Engineer: The target is a bacterial haloacid dehalogenase. Where does our 78-residue minibinder sit?

Analyst: Its two helices lie across a surface of target helices, loops and a strand. All structures and binding effects here are computed, and none has been tested experimentally.

Engineer: The target sequence is: MPGLVFPSGSFAAYLFDCDGTIADSMPIHHRAWLEALAPHGCEFTDEDFYGWAGMTTDRIVELLNRKYGLRMPVAEVFEAKEAAYRRLLPGVRGVPEVVTALRDPPPRTKRAVVSGSPRASVEKTLEFLGLRGYVDEIVAAEDYARPKPAPEPFLTAATRLGVEPARCLVFEDAVLGIESARAAGMQWVLVDPRALRAGRPDP

The starting binder, our first baseline, is: SEEEEARRRYNAGQKLFDYYFAVRKIFKDILEEMEEEIEEGGGDDEEAKQAAFQFELFAERFLYEFHLYIVYVLFNGL

Here is the predicted structure of the unmutated complex.
Amino acid sequence: MPGLVFPSGSFAAYLFDCDGTIADSMPIHHRAWLEALAPHGCEFTDEDFYGWAGMTTDRIVELLNRKYGLRMPVAEVFEAKEAAYRRLLPGVRGVPEVVTALRDPPPRTKRAVVSGSPRASVEKTLEFLGLRGYVDEIVAAEDYARPKPAPEPFLTAATRLGVEPARCLVFEDAVLGIESARAAGMQWVLVDPRALRAGRPDP
Amino acid sequence: SEEEEARRRYNAGQKLFDYYFAVRKIFKDILEEMEEEIEEGGGDDEEAKQAAFQFELFAERFLYEFHLYIVYVLFNGL
């Protein structure tokens, strides 16, 4: 059975990315896309969605237009996708293995969320998941000048928690987030919600 | 032991990320060189522009597949 792979050693702080790490939000993003694309008769396969997940909304619409011979207006699709995402977000689920790590870390472990999203969005996601009370610090997009893969977001969290980088363990689902943790001198746990779900029986 | 296997997978993942980021830099440098050559030639070479675009798509796909392999190693071992 697949599960999270932890490095050796002990840590004084756990630093969590939010989207795709704590929150299993990629399925919600995909459903939001499908709703936005439906009026245009456009498909968005599982393979394309995950393969293009690092791209901007504008780029994704451009690629779909090219692939399917369509002329969907980028602004219209973007607005529809964002509206659908906000409506679907309250149904978000946590990634069970990560939620366990956040709720039940070793004794005296400090906990931060480190996200590329605005603080308001991070707070709302944690509240929907019932997890806000477990988090000691939030480092959101407003809190740093240089985003991931620069080390600044994770270093900011470590400073606010009063924990040396070498004693921090980062939970991340994105390659550029892993690069950010490595640049900060921190160890990491790779989270892949799809791989973790594949290890569980279908309902 | 399970602890030794987890350590091996984590260490393998660290090495694979080292290679991933090295390859990513190589692809970025190659694309920059292609773009510089296009600019030095006046910016009108449509065949060269198409070649640079195709290289960019190849590089993006390669790095995505590399990422999937790293996930596989971490969850299943070598």
């Amino acid at each position: 059975m697949p599960g999270l792979v932890f490095p050796s050693g002990s840590f004084a702080a756990y630093l969590f990315d939010c989207d795709g790490t704590i929150a299993d939000s990629m399925p919600i993003h995909h459903r939001a896309w499908l709703e936005a694309l439906a009026p245009h008769g456009c498909e968005f396969t599982d393979e394309d969605f995950y393969g293009w997940a690092g791209m901007t909304t504008d780029r994704i619409v451009e690629l779909l237009n090219r692939k399917y011979g369509l002329r969907m207006p980028v602004a219209e699709v973007f607005e529809a996708k964002e509206a659908a995402y906000r409506r679907l977000l309250p149904g978000v689920r946590g990634v069970p293995e990560v939620v366990t790590a956040l709720r039940d870390p070793p004794p005296r472990t400090k906990r931060a969320v480190v996200s590329g999203s605005p603080r308001a969005s991070v707070e709302k996601t944690l509240e929907f998941l019932g997890l806000r009370g477990y988090v000691d610090e939030i480092v959101a997009a407003e809190d740093y000048a240089r985003p991931k893969p620069a080390p600044e977001p994770f270093l900011t969290a470590a400073t606010r928690l009063g924990v040396e980088p070498a004693r921090c363990l980062v939970f991340e689902d994105a390659v550029l987030g892993i690069e950010s943790a490595r640049a900060a001198g921190m160890q990491w746990v790779l989270v892949d919600p799809r791989a973790l779900r594949a290890g569980r029986p279908d309902p | 032991s399970e602890e030794e296997e987890a350590r091996r997978r984590y260490n393998a993942g660290q090495k694979l990320f080292d290679y991933y980021f090295a390859v990513r830099k190589i692809f970025k440098d190659i694309l920059e060189e292609m773009e510089e050559e296009i600019e030095e030639g006046g910016g009108d070479d449509e065949e060269a522009k198409q070649a640079a675009f195709q290289f960019e798509l190849f590089a993006e796909r390669f790095l995505y597949e590399f990422h999937l392999y790293i996930v596989y190693v971490l969850f299943n071992g070598l």

"Position" always means the binder, while names like W188 mean the target. Round one changes Q to L at position 14 and Y to D at position 20. The glutamine hydrogen-bonds to R182 and W188, and the tyrosine rests on V175. Good or bad for binding?

Analyst: Very bad, by prediction, with no reliable pose. Losing hydrogen bonds while placing charge beside a valine may explain it.

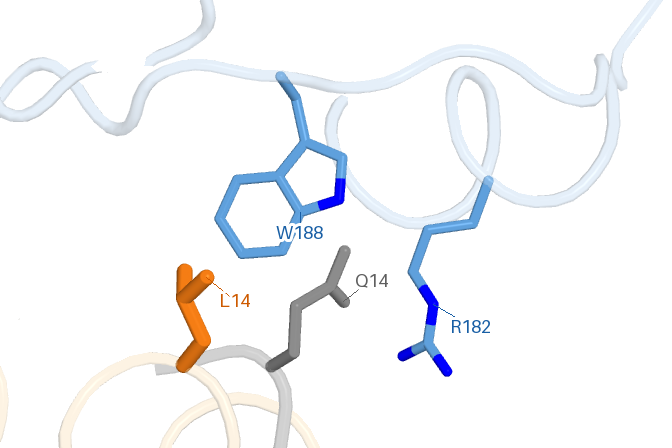
Q to L at position 14 near R182 and W188, with the old side chain gray, the new orange and target residues blue. Throughout, dashed lines are the polar contacts of just the one model drawn; the description keeps to bonds found in a majority of the models.

Engineer: Next come Q to M at position 14 and R to Y at position 61, whose arginine salt-bridges to E47. Does this weaken binding?

Analyst: Yes, predicted binding falls sharply. No convincing pose emerges, perhaps because both replacements give up polar pairings.

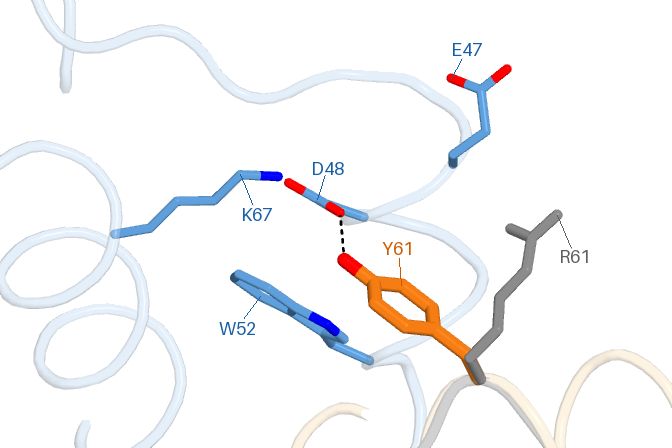
R to Y at position 61 near E47 and W52, with the old binder overlaid on the new pose.

Engineer: Rate F to Y at position 21, which touches V175 and E179, with R to Q at position 24, which touches L176.

Analyst: Harmful, most likely, in the model. The tyrosine keeps its packing and adds backbone hydrogen bonds, but the glutamine makes no lasting contact. Either mutation could be responsible.

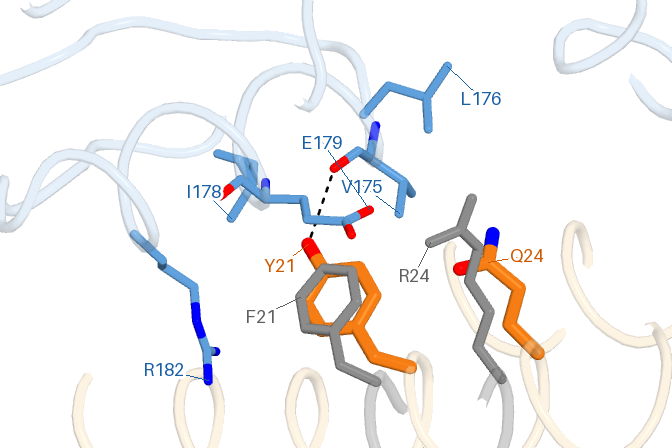
F to Y at position 21 and R to Q at position 24, near V175, L176 and E179.

Engineer: Take Q to S at position 14 and R to K at position 24. Is binding preserved, improved or reduced?

Analyst: Roughly preserved, by prediction, so the baseline stays. Serine still bonds to R182 but loses W188, while lysine salt-bridges to E179, possibly compensating.

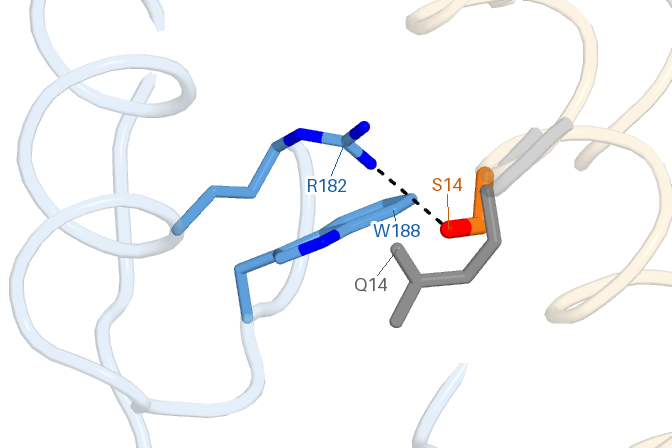
Q to S at position 14, beside R182 and W188.

Engineer: Now Y to F at position 10 and F to L at position 21. The tyrosine lies against P7 and W188, hydrogen-bonding to the latter's backbone. Does recognition improve?

Analyst: No, modelled recognition worsens greatly, leaving the pose uncertain. The missing hydroxyl and the lost ring could both matter.

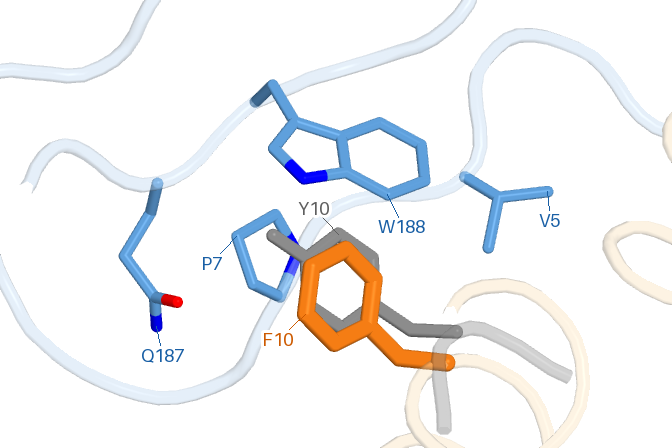
Y to F at position 10, beside P7 and W188.

Engineer: Good or bad: R to V at position 24, plus V to P at position 71, which touches D192?

Analyst: Very bad, the prediction says, with no dependable pose. Proline may disrupt the binder's second helix, though its effect isn't isolated.

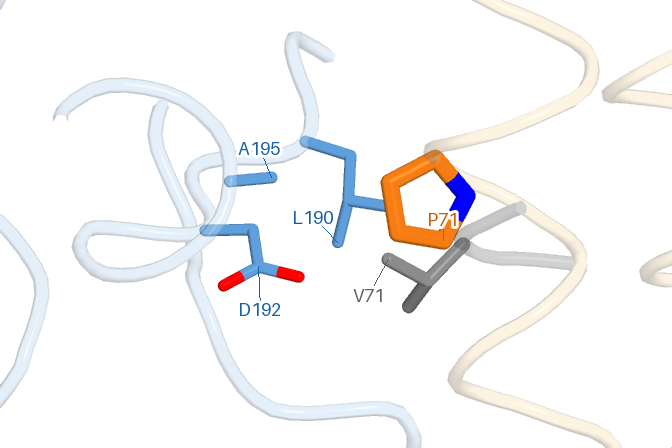
V to P at position 71, near L190 and D192.

Engineer: Does Y to R at position 64, where the ring meets Y50 and G51, weaken binding?

Analyst: Yes, it is predicted to. Arginine keeps G51 but loses Y50, suggesting that the aromatic packing helps.

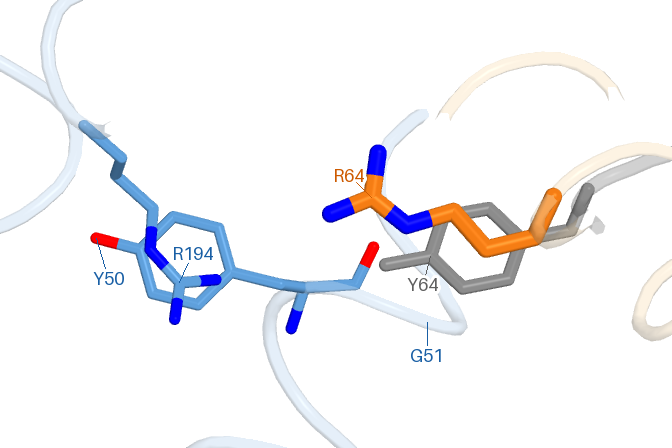
Y to R at position 64, near Y50, G51 and R194.

Engineer: Rate R to E at position 9, which grazes V5, with R to F at position 61, the partner of E47.

Analyst: Most likely very harmful, and the model finds no trustworthy pose. Losing the salt bridge or making the binder more negative might be why.

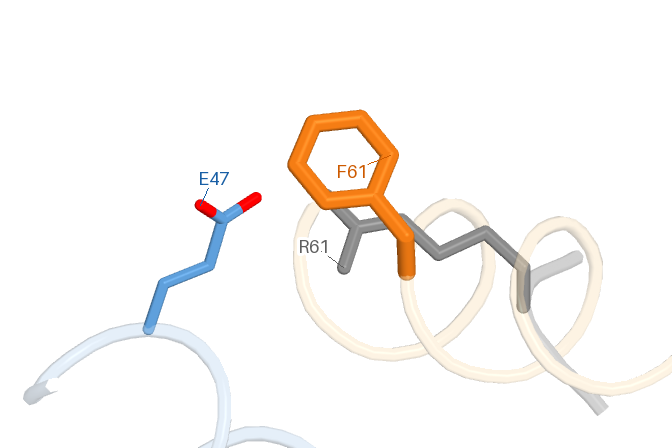
R to F at position 61, beside E47.

Engineer: Next is G to A at position 13, which brushes W188, with Y to R at position 64 again. Preserved, improved or reduced?

Analyst: Improved, by prediction, and both enter the baseline. Alanine still only brushes W188, arginine touches G51 and L196, and position 61 loses its salt bridge. Since the arginine alone hurts, alanine seems responsible, perhaps by steadying the helix where glycine is flexible.

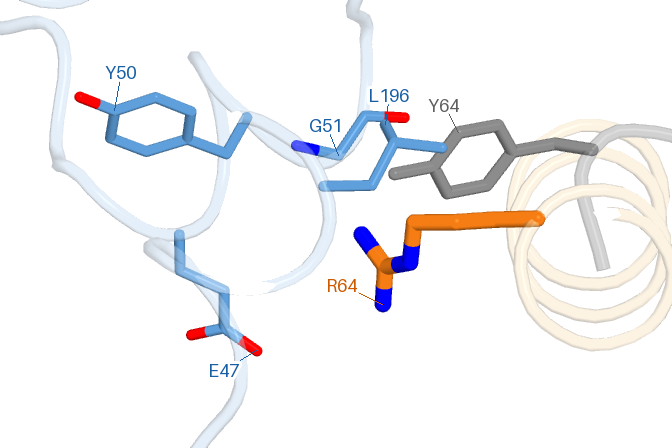
Y to R at position 64, near Y50, G51 and L196.

Engineer: Now E to R at position 65, which salt-bridges to R200, and F to Q at position 75, which covers P2, G3 and V5. Does recognition improve?

Analyst: Yes, computed recognition improves, and both carry forward. The new arginine has no stable contact, while glutamine keeps P2 and hydrogen-bonds to D192. Positions 50 and 64 gain hydrogen bonds to R66 and the Y50 backbone, respectively. These bonds may help, but neither mutation earns separate credit.

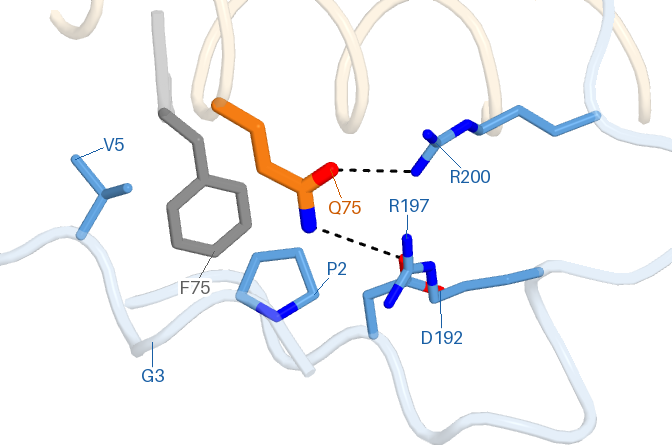
F to Q at position 75, near P2 and D192.

Engineer: Good or bad: F to R at position 21, against V175 and E179, with L to Y at position 57, against L63?

Analyst: Very bad, as modelled. Arginine salt-bridges to E179 but leaves V175, while tyrosine bonds to D48 and touches W52. The added polar contacts may not repay the lost hydrophobic packing.

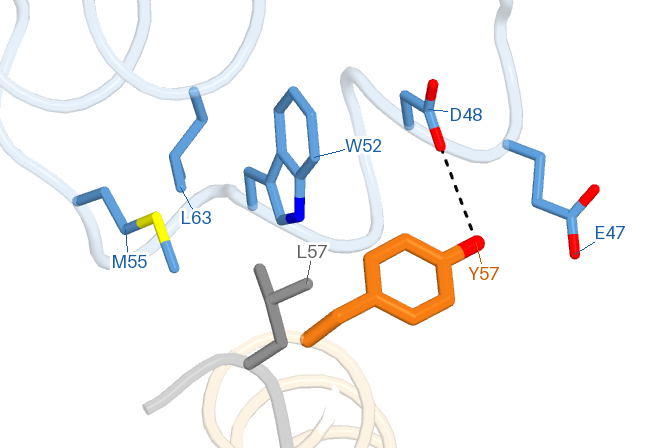
L to Y at position 57, near D48, W52 and L63.

Engineer: Take R to H at position 24 and R to K at position 64. In this baseline, the first arginine pairs with E179 and the second with the Y50 backbone. Does binding weaken?

Analyst: Yes, a large drop is predicted. Neither replacement holds a contact, plausibly because both are shorter and histidine is mostly uncharged.

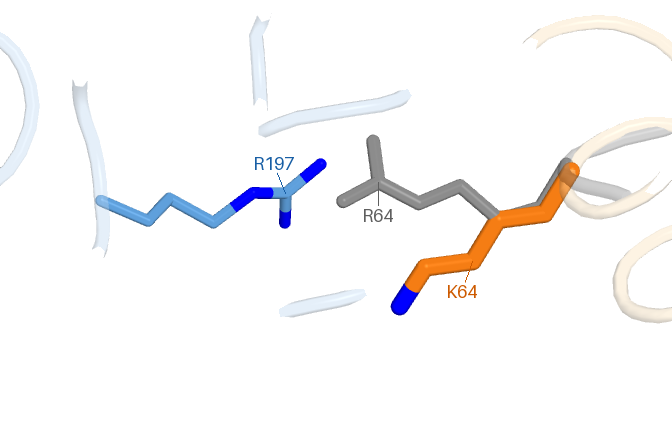
R to K at position 64 near R197, with the old binder overlaid on the new pose.

Engineer: Rate Y to F at position 10 alone, where the tyrosine hydrogen-bonds to W188.

Analyst: Very harmful, most likely. The modelled ring still meets P7 and W188, but its hydrogen bonds vanish, as does the backbone hydrogen bond between position 14 and R182. Only a hydroxyl is removed, so that group appears to be an anchor.

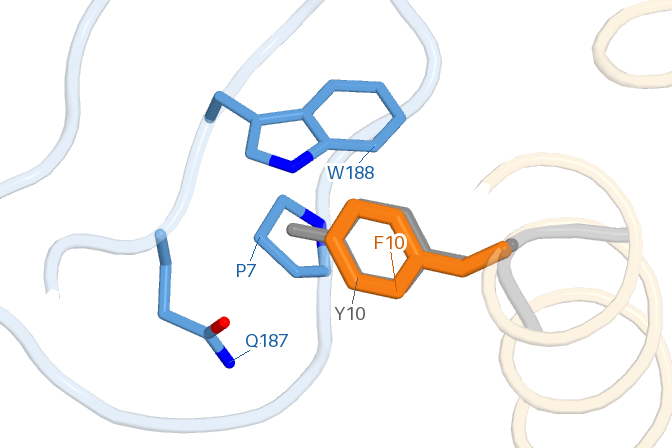
Y to F at position 10, near P7, Q187 and W188.

Engineer: Next, E to F at position 60, touching M55, and L to M at position 74, touching V5, W188 and L190. Preserved, improved or reduced?

Analyst: Predicted binding is about preserved, and neither is kept. Phenylalanine stays on M55, while methionine retains only V5. A gain and a loss could be cancelling.

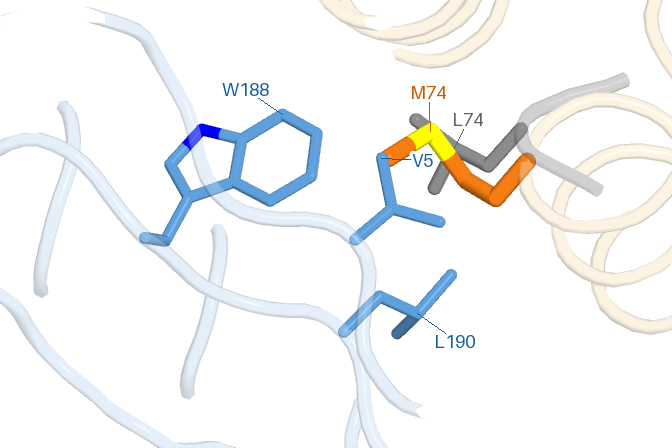
L to M at position 74, near V5, W188 and L190.

Engineer: Does recognition improve with L to I at position 68, which has no regular partner, and V to A at position 71, which meets L190 and D192?

Analyst: No, it is expected to worsen. Isoleucine also lacks a partner, alanine hardly reaches either residue, and position 64 loses its hydrogen bond. Thinner packing is one possible cause.

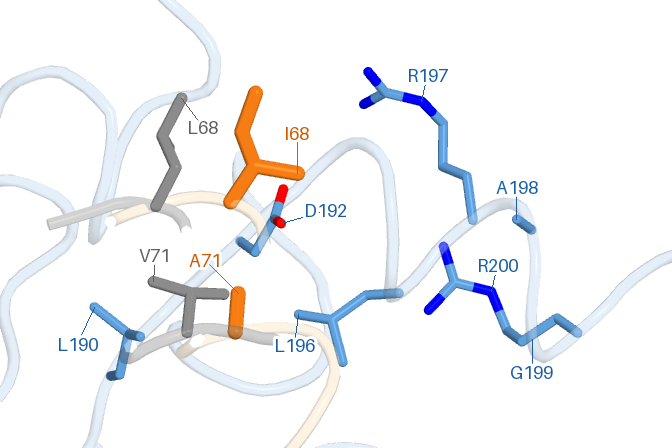
L to I at position 68 and V to A at position 71, near L190 and D192.

Engineer: Good or bad: Q to W at position 14, bonded to R182 and W188, with F to W at position 21, against V175 and E179?

Analyst: Very bad, by prediction. No credible pose results, possibly because two bulky rings crowd this patch.

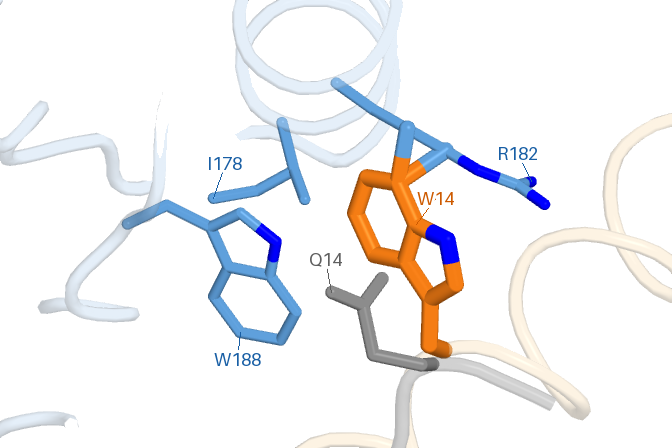
Q to W at position 14, near I178, R182 and W188.

Engineer: Does E to L at position 60, where glutamate lies against M55, weaken binding?

Analyst: No, it strengthens predicted binding and joins the baseline. Leucine meets both W52 and M55, a nonpolar patch that probably suits it better than a charge. The pose also shifts, bringing positions 53 and 57 onto K67 and giving up hydrogen bonds to the Y50 and D173 backbones.

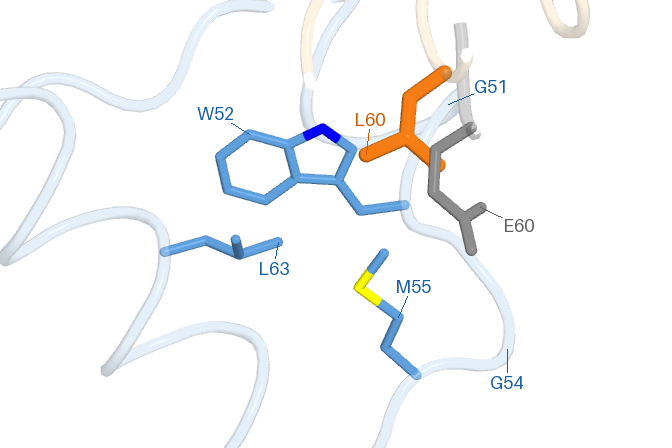
E to L at position 60, beside W52 and M55.

Engineer: Which design is best overall?

Analyst: This one, predicted to be far better than the start. It carries A at position 13, L at 60, R at 64, R at 65 and Q at 75: SEEEEARRRYNAAQKLFDYYFAVRKIFKDILEEMEEEIEEGGGDDEEAKQAAFQFELFALRFLRRFHLYIVYVLQNGL

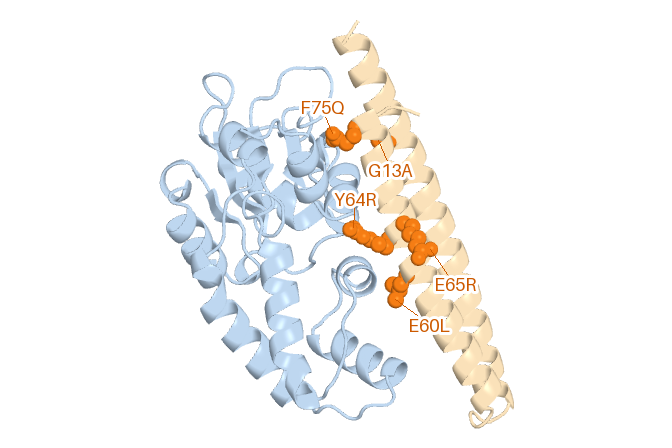
The final complex, with the target pale blue, the binder pale orange and side chains that differ from the start as orange spheres.

Engineer: What does this target want from a binder?

Analyst: On the first helix, the predictions favor tyrosine at position 10, whose hydroxyl reaches the W188 backbone, and alanine over glycine at position 13. Paired mutations suggest a hydrogen-bonding side chain at position 14 for R182, phenylalanine at position 21 for V175, and arginine or lysine at position 24 for E179. Rings at positions 17 and 20 also cover V175, and aspartate at position 18 pairs with R182.

On the second helix, they favor leucine at position 60 against W52 and M55 and, more tentatively, valine and leucine at positions 71 and 74 against L190.

They argue most clearly against removing the hydroxyl at position 10. With blame less certain, they also disfavor hydrophobic replacements at position 14, aromatics at position 61, and proline or alanine at position 71.